User: How does a small binder grip a surface where exposed leucines lie among glutamines and charged side chains? The leucines favor burial, while their polar neighbors need partners to replace any water they lose. The target is a HIT domain-containing protein from Gammaproteobacteria, and the minibinder has 63 residues.

Target: MTFTLHPRLAADSHWVGELSLCQVRLINDQRFPWLLLIPQRAHMTELHQLDSDDYIQLFTEIRQLAAPFQQLTQADKLNIATLGNMVPQLHLHLVARHPQDAAWPGPVWGHGQAEPYSDEDLTAQINLIRRQLPGLS

Starting binder: RTFKSAAESKAYRDKLLAKALALKRAGDSQGAFNIFKEVMEIDGLNGRTEAELRFLFRTRFPD

Backbone model:
Amino acid sequence: MTFTLHPRLAADSHWVGELSLCQVRLINDQRFPWLLLIPQRAHMTELHQLDSDDYIQLFTEIRQLAAPFQQLTQADKLNIATLGNMVPQLHLHLVARHPQDAAWPGPVWGHGQAEPYSDEDLTAQINLIRRQLPGLS
Amino acid sequence: RTFKSAAESKAYRDKLLAKALALKRAGDSQGAFNIFKEVMEIDGLNGRTEAELRFLFRTRFPD
Repeated sequence: MTFTLHPRLAADSHWVGELSLCQVRLINDQRFPWLLLIPQRAHMTELHQLDSDDYIQLFTEIRQLAAPFQQLTQADKLNIATLGNMVPQLHLHLVARHPQDAAWPGPVWGHGQAEPYSDEDLTAQINLIRRQLPGLS
Repeated sequence: RTFKSAAESKAYRDKLLAKALALKRAGDSQGAFNIFKEVMEIDGLNGRTEAELRFLFRTRFPD
């Protein structure tokens, strides 16, 4: 079966690049540096549906991006989560957090209204992420 | 600068970032930015342009 990105994920985010398993995207909300990792496997809605090799690979890719993303953003914490209540297609959130961000200490999901990137800021953020994070094609 | 552990590096970076925040709150945004640039250089981002560093600074220390 062919992997197809869910339309709502496509609408709410911008393409950044791809790793061996995951498509990587930037959520269109300038308040939080916020990546999605989407395993490119058809019909996946839960982590436990991934076979053993893909499950390990997903977390290998999360680990690969985490430290350089935290360094780039100077985040005090990363929030790493999967929810799926609105968009059931399996996607992992990687969110850079600090005590002065708009939602601290609460979660970013459901907090206020997203503030879209300007075109200039979007270009800058994607370029910075692609230069910092290894393995993106 | 060389660190013996990830914990030592984090502690030094946290101290600098706290100083940058204090300077920004005191109205010295240029001083805060200079500290932020020092942090980014230590983390290996010394190849970034000033415009890129100012963008990262605005994101980490929003007004």

Model: It has to balance nonpolar packing with well-placed hydrogen bonds and charges. All structures and binding effects here are a model's presumably reasonable guesses, not measurements. Each candidate makes one binder substitution in the running best, initially the starting sequence, and is compared with it.

User: Is it true that F55D would leave binding unaffected?

Model: No, predicted binding drops sharply. In the binder's third helix, F55 rests against target D121, Q125 and L128. With aspartate, no reliable bound arrangement emerges, plausibly because it removes nonpolar cover and brings negative charge near target D121.

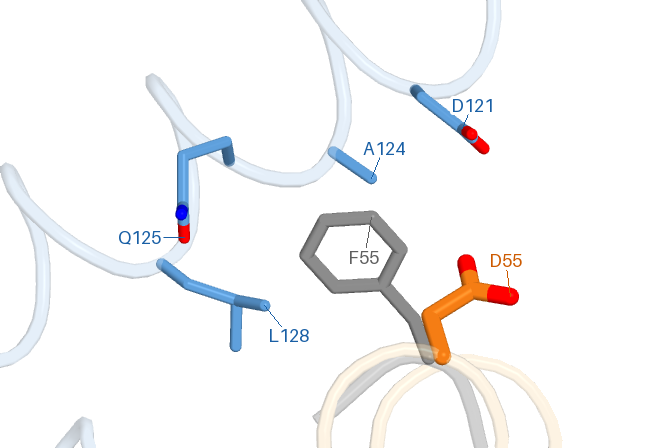
F55D overlaid on the earlier pose, with the old side chain gray, the new one orange, and target D121, A124, Q125 and L128 blue. These views use one predicted model apiece and draw its polar contacts as dashes; only those that persist from model to model count as bonds in the text.

User: Should D43A be considered a gain-of-binding variant?

Model: Yes, the predicted gain is large, making this the running best. In the second helix, D43 hydrogen-bonds to target Q74, whereas alanine only grazes target Q71 and Q74. Binder R13 gains a hydrogen bond to target Q71, and binder P62 meets target H98. Partly burying aspartate may cost more than its bond repays.

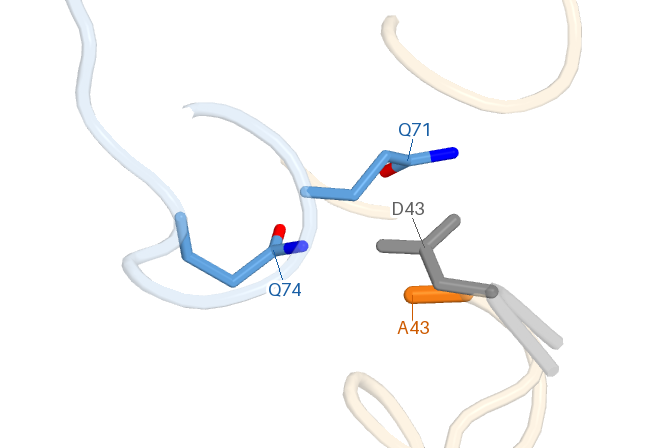
D43A beside target Q71 and Q74.

User: Does R13D reduce the binder's affinity?

Model: Yes, predicted affinity falls steeply. From the first helix, R13 hydrogen-bonds to target Q71 and Q74. The aspartate candidate cannot be placed with confidence, perhaps because a short acid lacks arginine's reach and hydrogen-bond donors.

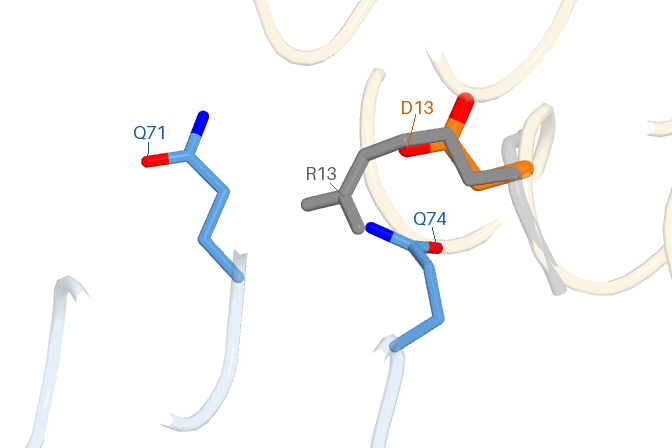
R13D near target Q71 and Q74.

User: Good or bad for binding: F55L?

Model: Good, by prediction, and it becomes the running best. Leucine keeps contact with target D121 and Q125 and trades L128 for A124. The backbones of binder A43 and T59 gain hydrogen bonds to target Q71 and H98 respectively, though binder R13 loses its bond to Q71. A smaller hydrophobic residue may let the helix settle better.

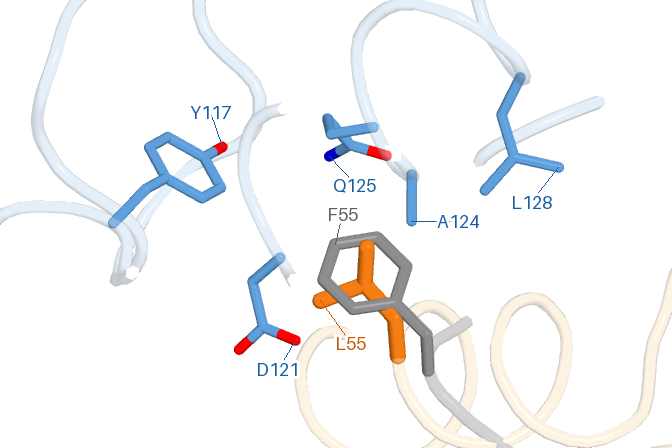
F55L among target Y117, D121, A124, Q125 and L128.

User: Would L21E leave binding unaffected?

Model: No, binding is expected to drop. Both side chains reach from the first helix to target Q100, but binder P62 loses its contact with that glutamine. A charge may be harder to accommodate here than leucine.

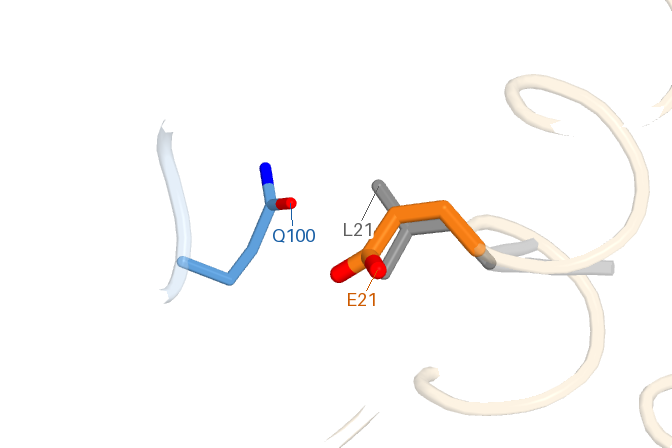
L21E beside target Q100.

User: Does R60H count as a gain-of-binding variant?

Model: No, it loses binding in the model. From the third helix, R60 lies against target Q74 and H98, hydrogen-bonds with both and with Q100, and forms a salt bridge to target D76. Histidine retains the packing and the bond to the Q74 backbone but loses the other links, probably because it is shorter and mostly uncharged.

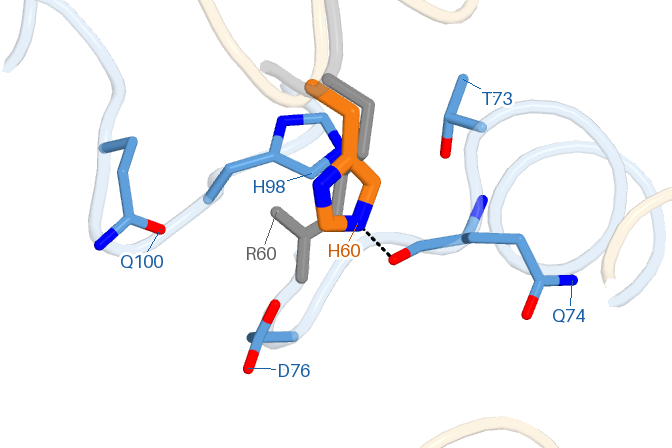
R60H with target Q74, D76, H98 and Q100.

User: Does R60F reduce affinity?

Model: Yes, computed affinity decreases. Phenylalanine still lies against target Q74 and H98, but arginine's salt bridge and hydrogen bonds vanish. Contacts also shift elsewhere, with binder L56 reaching target T73, apparently without making up the loss.

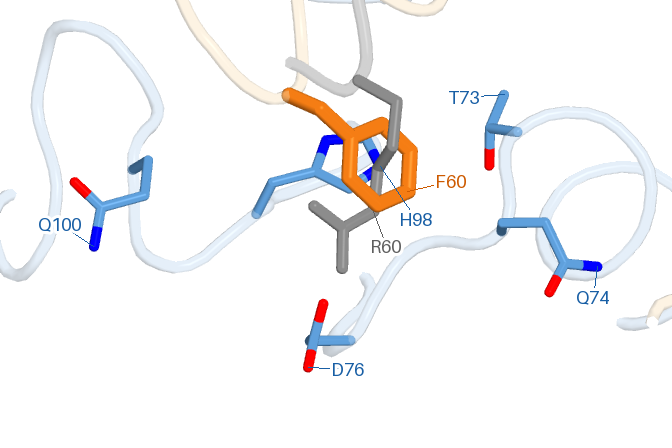
R60F with target Q74, D76, H98 and Q100.

User: Is R58N good or bad for binding?

Model: Neither, as predicted, so the running best keeps R58. This third-helix arginine forms a salt bridge with target D121, while asparagine finds no lasting partner. The bridge seems to add little, as is common for charge pairs exposed to water.

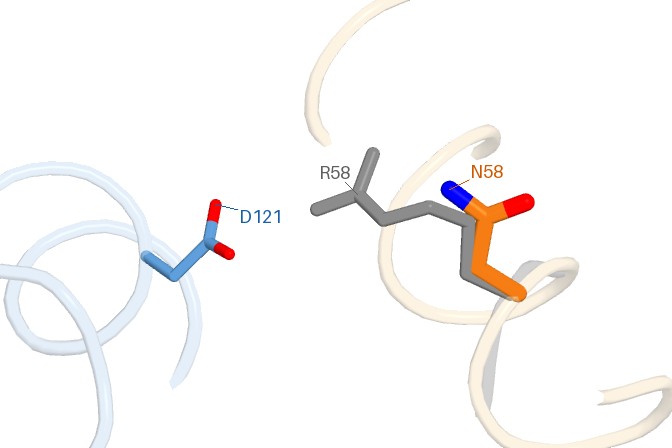
R58N near target D121.

User: Is it true that L17V would leave binding unchanged?

Model: No, modelled binding drops. L17, in the first helix, only brushes target Q74, and valine has no consistent target contact. So small a contact change does not explain the loss.

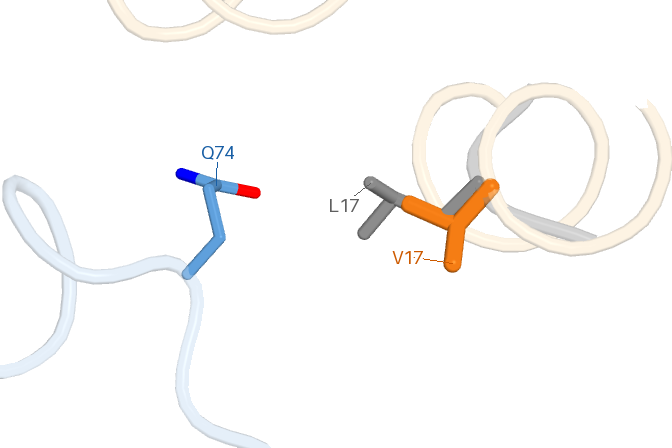
L17V near target Q74.

User: Should E52F be considered a gain-of-binding variant?

Model: No, it suffers a large predicted loss. E52, in the third helix, lies against target L128, and the phenylalanine candidate has no dependable docking arrangement. The ring may crowd the site, or the acid may be needed near target R131, its salt-bridge partner in the starting design.

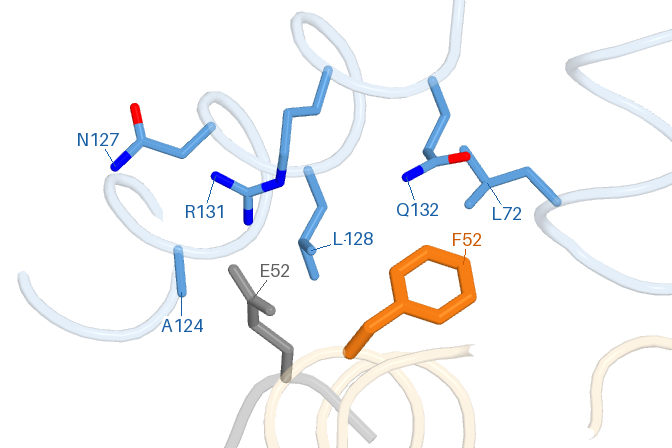
E52F among target L72, A124, L128 and R131.

User: Does G47D lower affinity for the target?

Model: No, predicted affinity seems steady, and glycine stays. This loop position keeps its backbone hydrogen bond to target R131, and aspartate adds a salt bridge to it. The cost of shedding water or losing glycine's backbone freedom may offset that attraction.

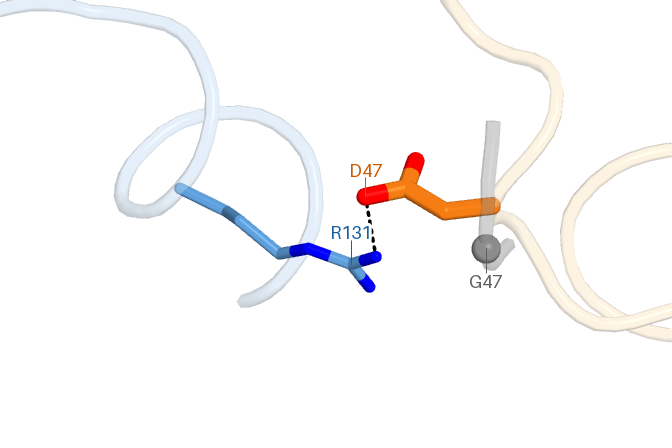
G47D beside target R131.

User: Good or bad for binding: L56R?

Model: Bad, according to the prediction. From the third helix, L56 nestles against target L72 and L128. Arginine keeps L128 but exchanges L72 for target T73, and binder P62 loses target H98. A charged group probably suits this leucine patch poorly.

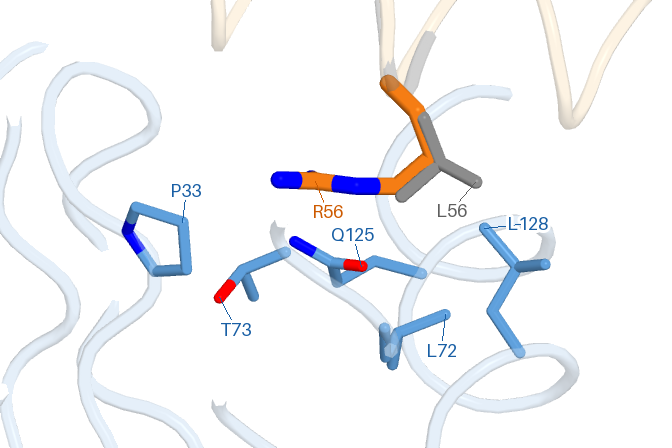
L56R among target P33, L72, T73 and L128.

User: Would binding be unaffected by L56P?

Model: No, it is predicted to fall greatly. Proline loses target L72 and only skims Q125 and L128, while binder E52 and L55 lose their respective contacts with target L128 and A124. Lacking a backbone amide hydrogen, proline may distort the helix as well as removing leucine's packing.

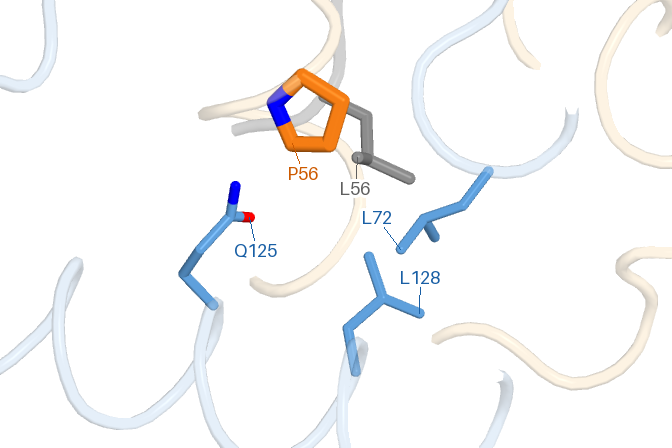
L56P near target L72, Q125 and L128.

User: Is R48L a gain-of-binding variant?

Model: Yes, it gains predicted binding and becomes the running best. Loop residue R48 contacts target L128 and R131 and hydrogen-bonds to Q132, but holds its positive charge close to that of R131. Leucine touches these residues only lightly, so relief of repulsion is a likely explanation. Binder R13 also regains its bond to target Q71, which binder L45 now contacts.

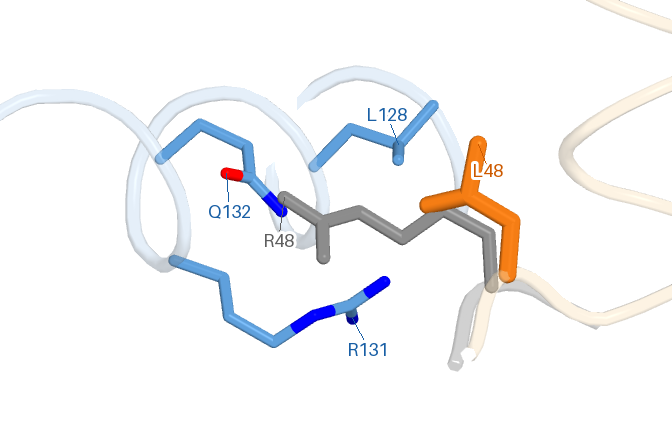
R48L beside target L128, R131 and Q132.

User: Does R60F reduce affinity in this new background?

Model: Yes, modelled affinity decreases again. The ring preserves packing with target Q74 and H98 but gives up arginine's hydrogen bonds and its bridge to target D76. Binder R13, A43 and L45 also lose contacts with target Q71.

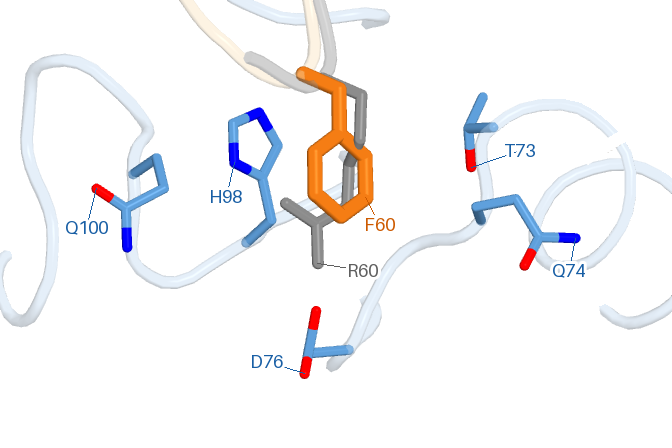
R60F in the L48 background, with target Q74, D76, H98 and Q100.

User: Good or bad for binding: A43S?

Model: Neither, in the model, so alanine stays. Serine replaces alanine's packing and backbone bond at target Q71 with a hydrogen bond to target Q74. Aspartate also bonds to Q74 yet fares far worse than alanine, suggesting that small size and neutrality matter more than that bond.

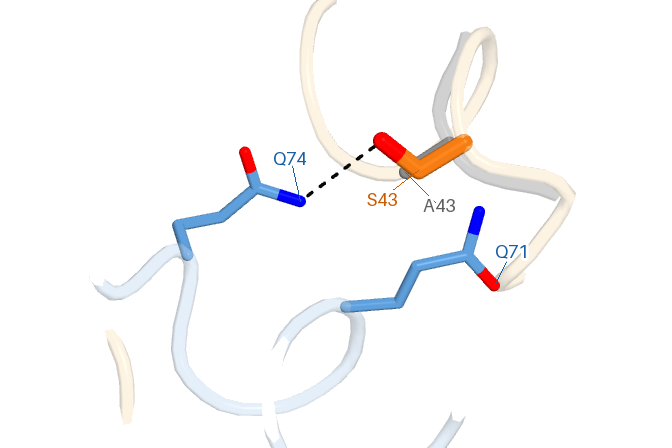
A43S beside target Q71 and Q74.

User: Is it true that R60T would leave binding unaffected?

Model: No, predicted binding drops. Of arginine's contacts, threonine retains only the packing against target H98, and binder T59 loses its backbone bond to that histidine. Like the other replacements here, it presumably lacks the reach and charge to engage target D76.

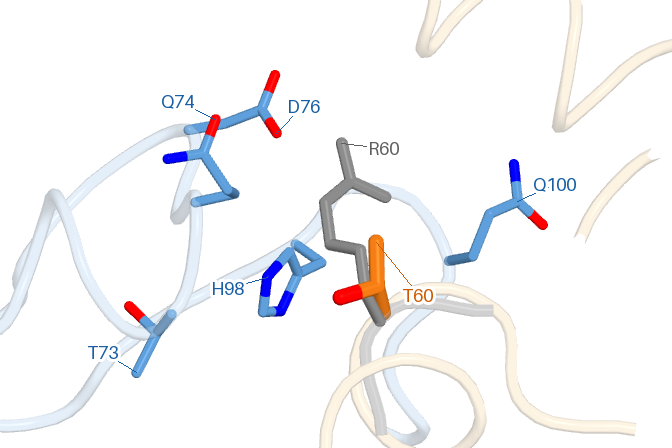
R60T with target Q74, D76, H98 and Q100.

User: Which candidate is best overall?

Model: The one carrying D43A, F55L and R48L. Its interface is confidently modelled, and it is predicted to bind far better than the start.

Final binder: RTFKSAAESKAYRDKLLAKALALKRAGDSQGAFNIFKEVMEIAGLNGLTEAELRLLFRTRFPD

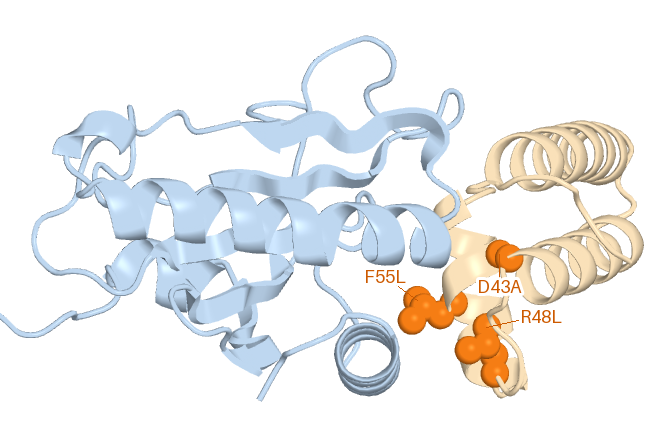
The whole final complex, with the target pale blue, the binder pale orange, and the side chains changed by D43A, F55L and R48L as orange spheres.

User: What does this target want from a binder?

Model: The predictions favor a third helix that combines nonpolar packing with a long, positive side chain. Binder L56 covers target L72 and L128, leucine suits binder position 55 better than phenylalanine, and binder R60 links target Q74, D76, H98 and Q100. Around that core, they favor binder R13 reaching target Q71 and Q74, binder E52 beside target L128 and R131, a small neutral residue at binder position 43, and leucine over arginine at binder position 48, near target R131.

In the binder, they argue against acids at 13, 21, 43 and 55, valine at 17, phenylalanine at 52, arginine or proline at 56, and histidine, phenylalanine or threonine at 60. Salt bridges from binder positions 47 and 58 make little predicted difference, so the worth of a charge pair appears to depend on where it sits.